# Antibody substitutions against an HTH merR-type domain-containing protein

Target, an HTH merR-type domain-containing protein: MNIGQAARATGISAKMIRYYEDSGLIGPVARTDAGYRLYSPRDIHTLGFIKRSRDMGFSVERIGELLALWKDHSRHSADVKRMASEHIQVLRERIDQLQEMVQTVQALVDCCAGDGRPDCPILRDIETGVPLHGPATPTTFGQAAAGKRKHT

Starting antibody Fv, numbered sequentially along each chain: VH: QVQLVESGGGVVQPGRSLRLSCAASGFTFSNHYMHWVRQAPGKGLEWVAIIFYDNNVKYYADSVKGRFTISRDNSKNTLHLQMNSLRAEDTAIYYCARVPNRIPGPDSPLILDVWGQGTTVTVSS VL: QSVLTQPPSVSEAPRQRVTISCSGSSSNIGSEDVNWYQQFPGKAPKLLIYYNDRRHSGVSDRFSGSKSGTSASLAISGLQSEDEAYYYCAADDSSTGALVFGGGTKLTVL

All structures and binding outcomes here are computational predictions, not measurements.

## Heavy-chain CDR-H3 and CDR-H1

The first step, heavy-chain Pro109Asp, replaced a proline that rested against target His45. This form was predicted to bind far worse than the starting baseline. It could not be placed reliably on the target, leaving no contacts to interpret, although a charged group may be a poor substitute for the nonpolar ring.

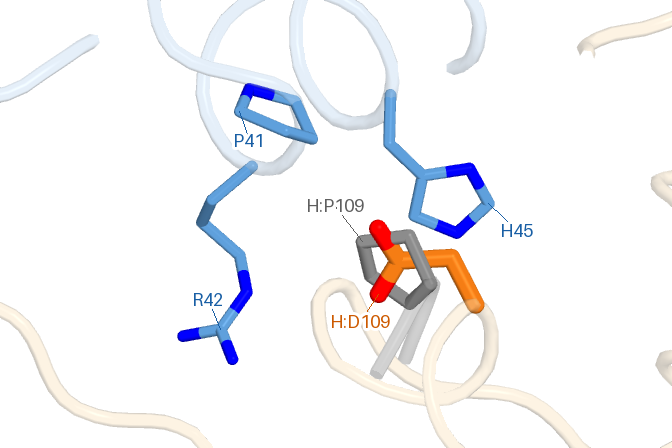
Heavy-chain Pro109Asp, with the old side chain in gray, the new one in orange, and target Pro41, Arg42 and His45 in blue. These views use one predicted model apiece and draw its polar contacts as dashes; the text counts only contacts that most of the models share.

Heavy-chain Asp107Asn changed a residue that had no persistent contact with the target. Predicted binding improved, and the substitution entered the baseline. The asparagine hydrogen-bonded to target Arg42. Heavy-chain Pro104 and Pro106 gained contacts with target Arg75 and Arg42, respectively, while heavy-chain Val57 left target Ala9. The neutral amide may have let the loop settle closer.

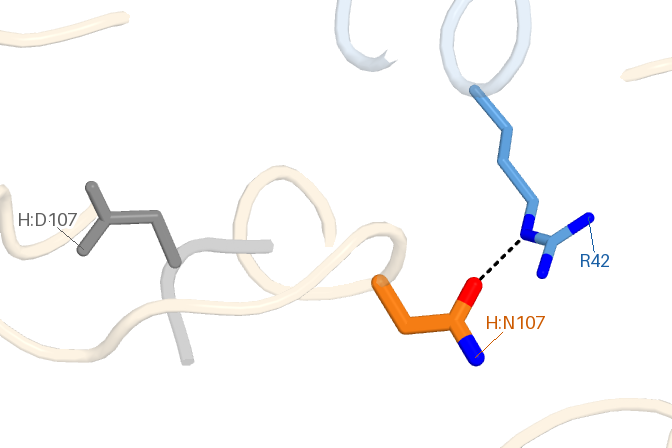
Heavy-chain Asp107Asn beside target Arg42, with the old binder superposed on the new pose.

Next came heavy-chain Tyr33Asn, at a tyrosine that both packed against and hydrogen-bonded to target His45. It greatly worsened modelled binding and was discarded. No reliable pose emerged; asparagine can form hydrogen bonds, but presumably lacked the reach and surface of the ring.

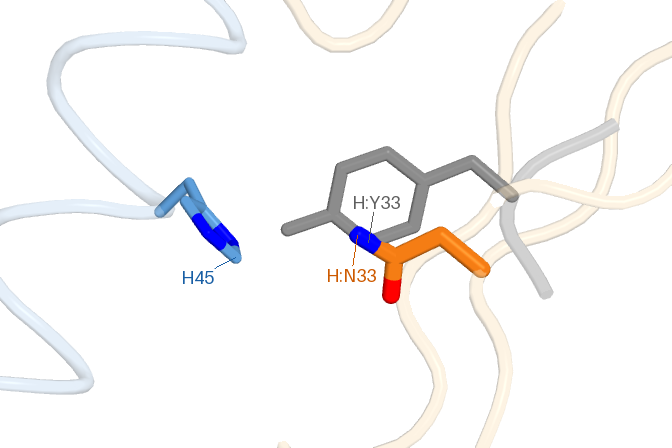
Heavy-chain Tyr33Asn with target His45.

Heavy-chain Tyr33Ser replaced the same partner of target His45. A large affinity loss was predicted, so tyrosine stayed. Serine made no lasting contact and the pose shifted, separating heavy-chain Phe52 from target Ile44 and heavy-chain Pro104 from target Arg75. Both replacements suggested that a short polar group could not stand in for the aromatic side chain.

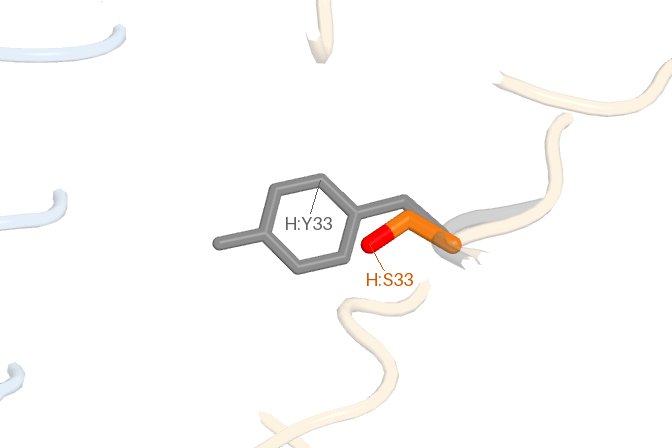
Heavy-chain Tyr33Ser, with the old binder superposed on the new pose.

Heavy-chain Gly105Glu added a side chain where the backbone hydrogen-bonded to target His45. In the predictions, this form performed worse than the baseline and was dropped. Glutamate found no stable partner, and the backbone bond passed to heavy-chain Asn107. Heavy-chain Pro104 lost target Arg75, and heavy-chain Pro106 lost target Arg42 and Lys71, suggesting that the loop had rearranged unfavorably.

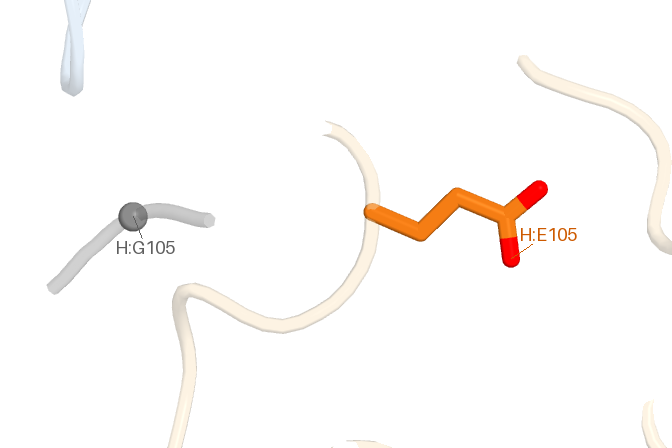
Heavy-chain Gly105Glu, with the old binder superposed on the new pose.

## Heavy-chain CDR-H2

Heavy-chain Phe52Tyr added a hydroxyl to a ring lying against target Pro41, Ile44 and His45. Computed binding fell sharply, and phenylalanine was retained. Without a dependable pose the cause remained uncertain, but the site may have offered the hydroxyl neither room nor a partner.

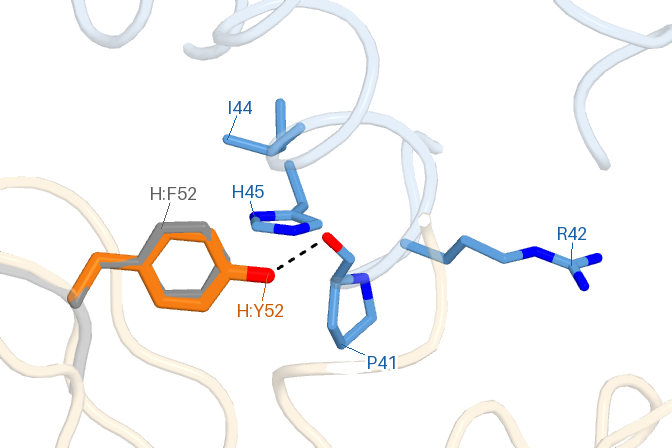
Heavy-chain Phe52Tyr with target Pro41, Arg42, Ile44 and His45.

The following step was heavy-chain Tyr59Trp. The tyrosine touched target Tyr39, Ser40 and Pro41 and hydrogen-bonded to the backbone of the first two. The substitution improved predicted binding and was carried forward. Tryptophan kept the backbone bond to target Tyr39 and covered target Met1, Ser40, Pro41 and Ile44. Heavy-chain Ile50 also reached target Pro41, and heavy-chain Val57 exchanged target Ile44 for Ala9. Broader coverage of this largely nonpolar patch probably outweighed the lost hydrogen bond.

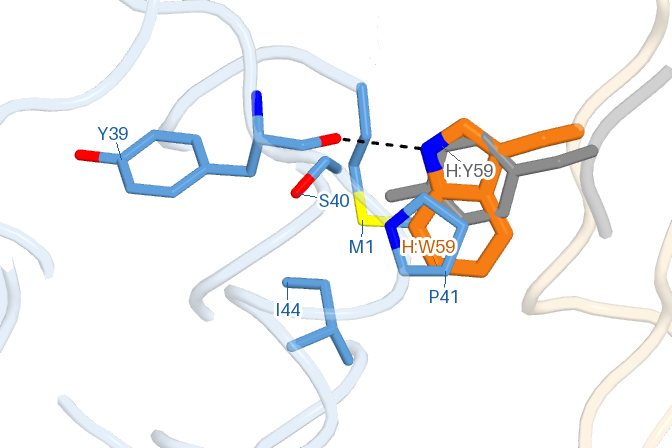
Heavy-chain Tyr59Trp with target Met1, Tyr39, Ser40, Pro41 and Ile44.

## CDR-H3 and the light-chain loops

Heavy-chain Gly105Ala placed a methyl group on the glycine whose backbone bonded to target His45. A loss of affinity was predicted, and the baseline stood. Alanine and light-chain Tyr51 both touched target Trp70, but the backbone bond disappeared, as did the bond from heavy-chain Ser108 to target His45. Packing was also lost between heavy-chain Pro106 and target Lys71, and between light-chain Asp33 and target His73. Even a small side chain appeared to disturb the loop.

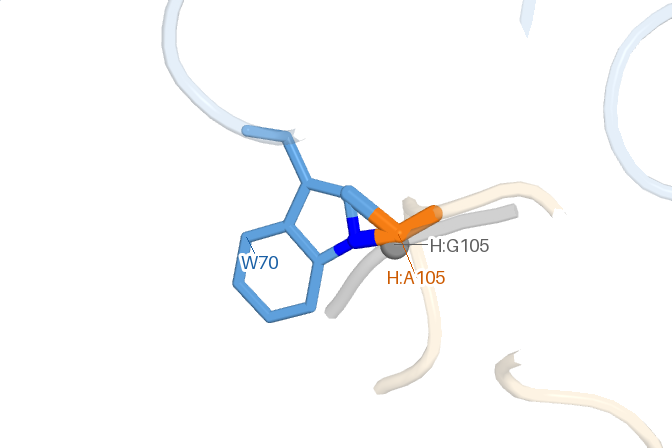
Heavy-chain Gly105Ala with target Trp70.

Light-chain Asp92Leu replaced an aspartate that formed a salt bridge with target Arg42. This form was predicted to outperform the baseline and succeeded it. Leucine lay against target Ser40 and Arg42, and heavy-chain Asn107 gained packing on that arginine. Arginine offers an aliphatic stem as well as a charge, and covering it may have been more useful when light-chain Glu32 already supplied a counter-charge.

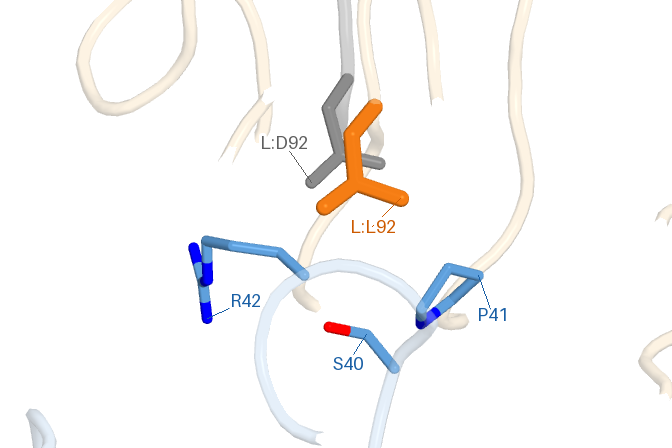
Light-chain Asp92Leu with target Ser40, Pro41 and Arg42.

Heavy-chain Pro109Phe enlarged the residue resting on target His45. Modelled binding declined, so proline remained. Phenylalanine touched target Pro41, Arg42 and His45, and heavy-chain Val57 reached target Met1. However, heavy-chain Ile50 lost target Pro41, heavy-chain Trp59 lost its bond to target Tyr39, and heavy-chain Asn107 traded packing on target Arg42 for a hydrogen bond. The compact, rigid proline probably held its neighbors in better positions.

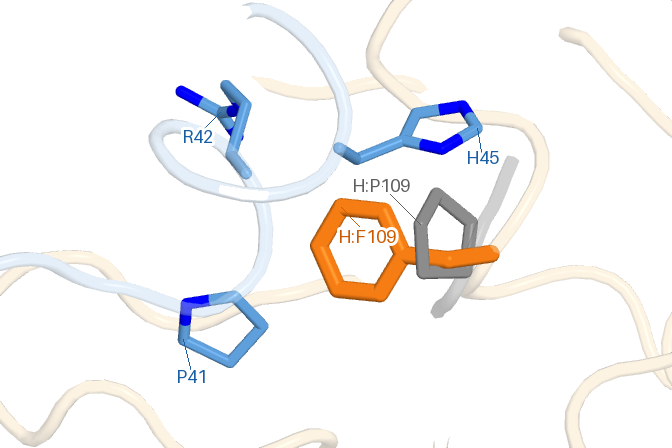
Heavy-chain Pro109Phe with target Pro41, Arg42 and His45.

Then came light-chain Gly97Asp, at a glycine that only grazed target Ser40 and Pro41. It weakened predicted binding and was not kept. Aspartate packed against target Pro41, while heavy-chain Ile50, Trp59 and Asn107 underwent the same contact changes as in the preceding step. A carboxylate beside this nonpolar target ring may have unsettled the heavy-chain contacts.

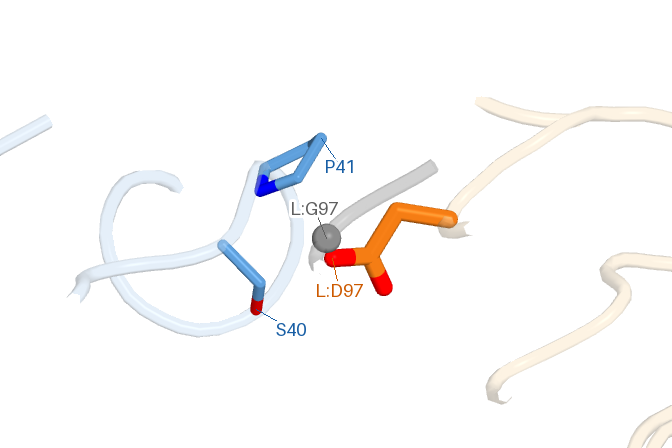
Light-chain Gly97Asp with target Ser40 and Pro41.

Light-chain Glu32Lys reversed the charge of a residue that packed against target Arg42 and formed a salt bridge with it. The prediction indicated an affinity loss, and glutamate stayed. Lysine preserved the packing, and heavy-chain Asn107 gained a hydrogen bond to the arginine, but this apparently could not offset exchanging a salt bridge for like charges.

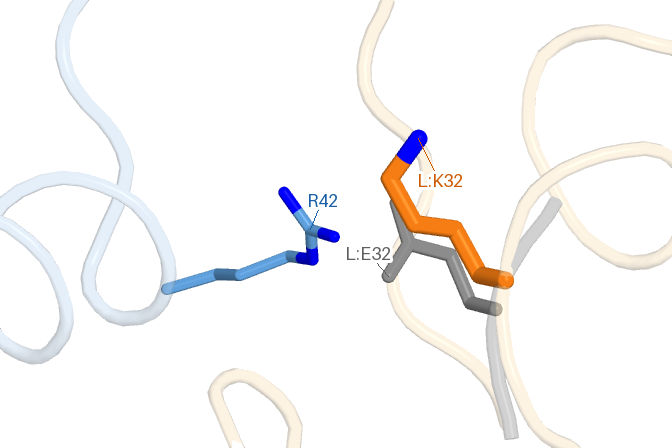
Light-chain Glu32Lys with target Arg42.

Light-chain Gly97Ser returned to the glycine at the edge of target Ser40 and Pro41. This form was computed to bind on a par with the baseline and was not adopted. Serine touched target Ser40 without altering other contacts, suggesting that a small neutral group fitted where aspartate had not.

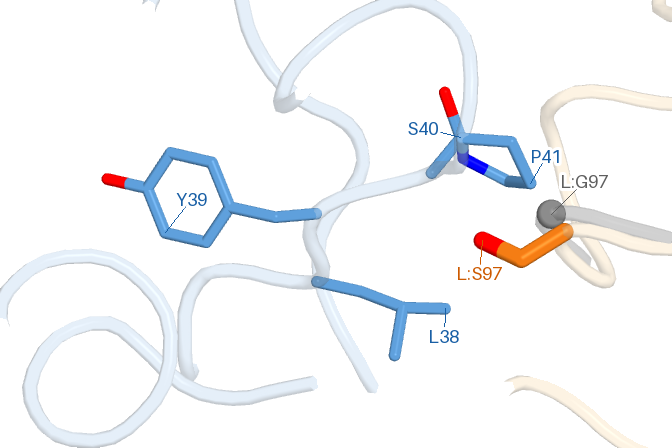
Light-chain Gly97Ser with target Leu38, Tyr39, Ser40 and Pro41.

Light-chain Arg54Lys replaced an arginine that lay against target His73 and hydrogen-bonded to its backbone. Predicted binding was essentially unchanged, and the baseline kept arginine. Lysine maintained the packing without the hydrogen bond, which therefore seemed to contribute little.

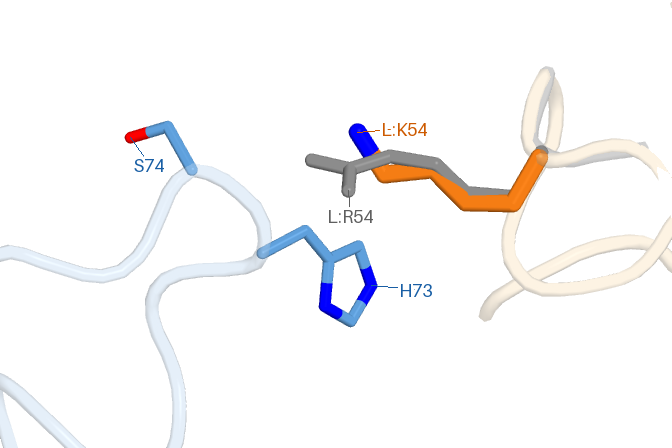
Light-chain Arg54Lys with target His73 and Ser74.

## The middle of CDR-H3

Heavy-chain Gly105Asn introduced an amide at the glycine bonded to target His45. It worsened expected binding and was set aside. Asparagine hydrogen-bonded to target His73, while light-chain Asp33 lost its own bond to that residue. Heavy-chain Pro109 gained target Pro41, but heavy-chain Pro106 lost target Arg42 and Lys71. Like glutamate and alanine, asparagine lacked the glycine's backbone bond, which likely depended on a conformation that side chains disfavor.

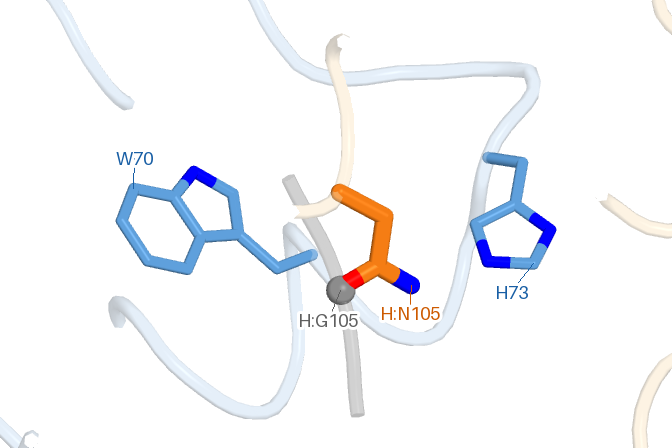
Heavy-chain Gly105Asn with target Trp70 and His73.

Heavy-chain Pro106Met replaced a ring in contact with target Arg42, Trp70 and Lys71. Lower affinity was predicted, and proline was retained. Methionine reached target Thr46 and Leu67 instead, and light-chain Asp33 no longer packed against target His73. The new contacts presumably did not repay the loss of the old ones and of proline's backbone restraint.

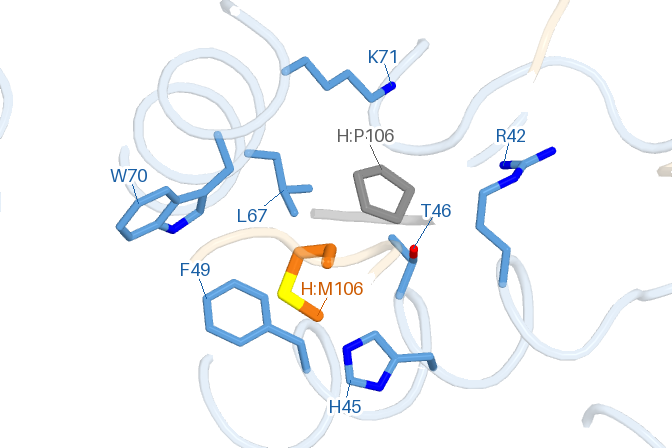
Heavy-chain Pro106Met with target Arg42, His45, Thr46, Phe49, Leu67, Trp70 and Lys71.

## The interface as a whole

The best design combined heavy-chain Asp107Asn + heavy-chain Tyr59Trp + light-chain Asp92Leu. It was predicted to bind far better than the starting antibody, through a confidently modelled interface.

Final sequence: VH: QVQLVESGGGVVQPGRSLRLSCAASGFTFSNHYMHWVRQAPGKGLEWVAIIFYDNNVKWYADSVKGRFTISRDNSKNTLHLQMNSLRAEDTAIYYCARVPNRIPGPNSPLILDVWGQGTTVTVSS VL: QSVLTQPPSVSEAPRQRVTISCSGSSSNIGSEDVNWYQQFPGKAPKLLIYYNDRRHSGVSDRFSGSKSGTSASLAISGLQSEDEAYYYCAALDSSTGALVFGGGTKLTVL

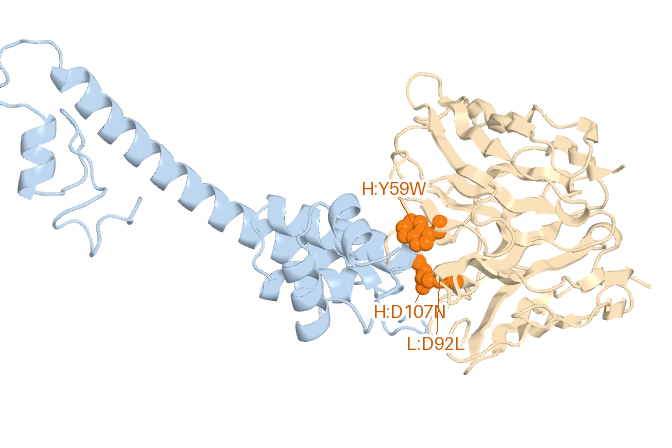
The final complex, with the target in pale blue, the binder in pale orange and side chains that differ from the start as orange spheres.

The predictions favored aromatic coverage of target Pro41, Ile44 and His45, supplied by heavy-chain Tyr33, Phe52 and Trp59. In the heavy-chain CDR-H3 loop, they favored glycine at 105 for its backbone bond to target His45, prolines at 106 and 109, and a neutral amide at 107. Target Arg42 was best served by an acid at light-chain 32 and a nonpolar side chain at light-chain 92. Light-chain 54 tolerated lysine, and light-chain 97 tolerated serine.

The predictions disfavored short polar residues at heavy-chain 33, a ring hydroxyl at heavy-chain 52, and every replacement tried at heavy-chain 105, 106 and 109, even those that made new contacts. They also weighed against a positive charge at light-chain 32 and an acid at light-chain 97.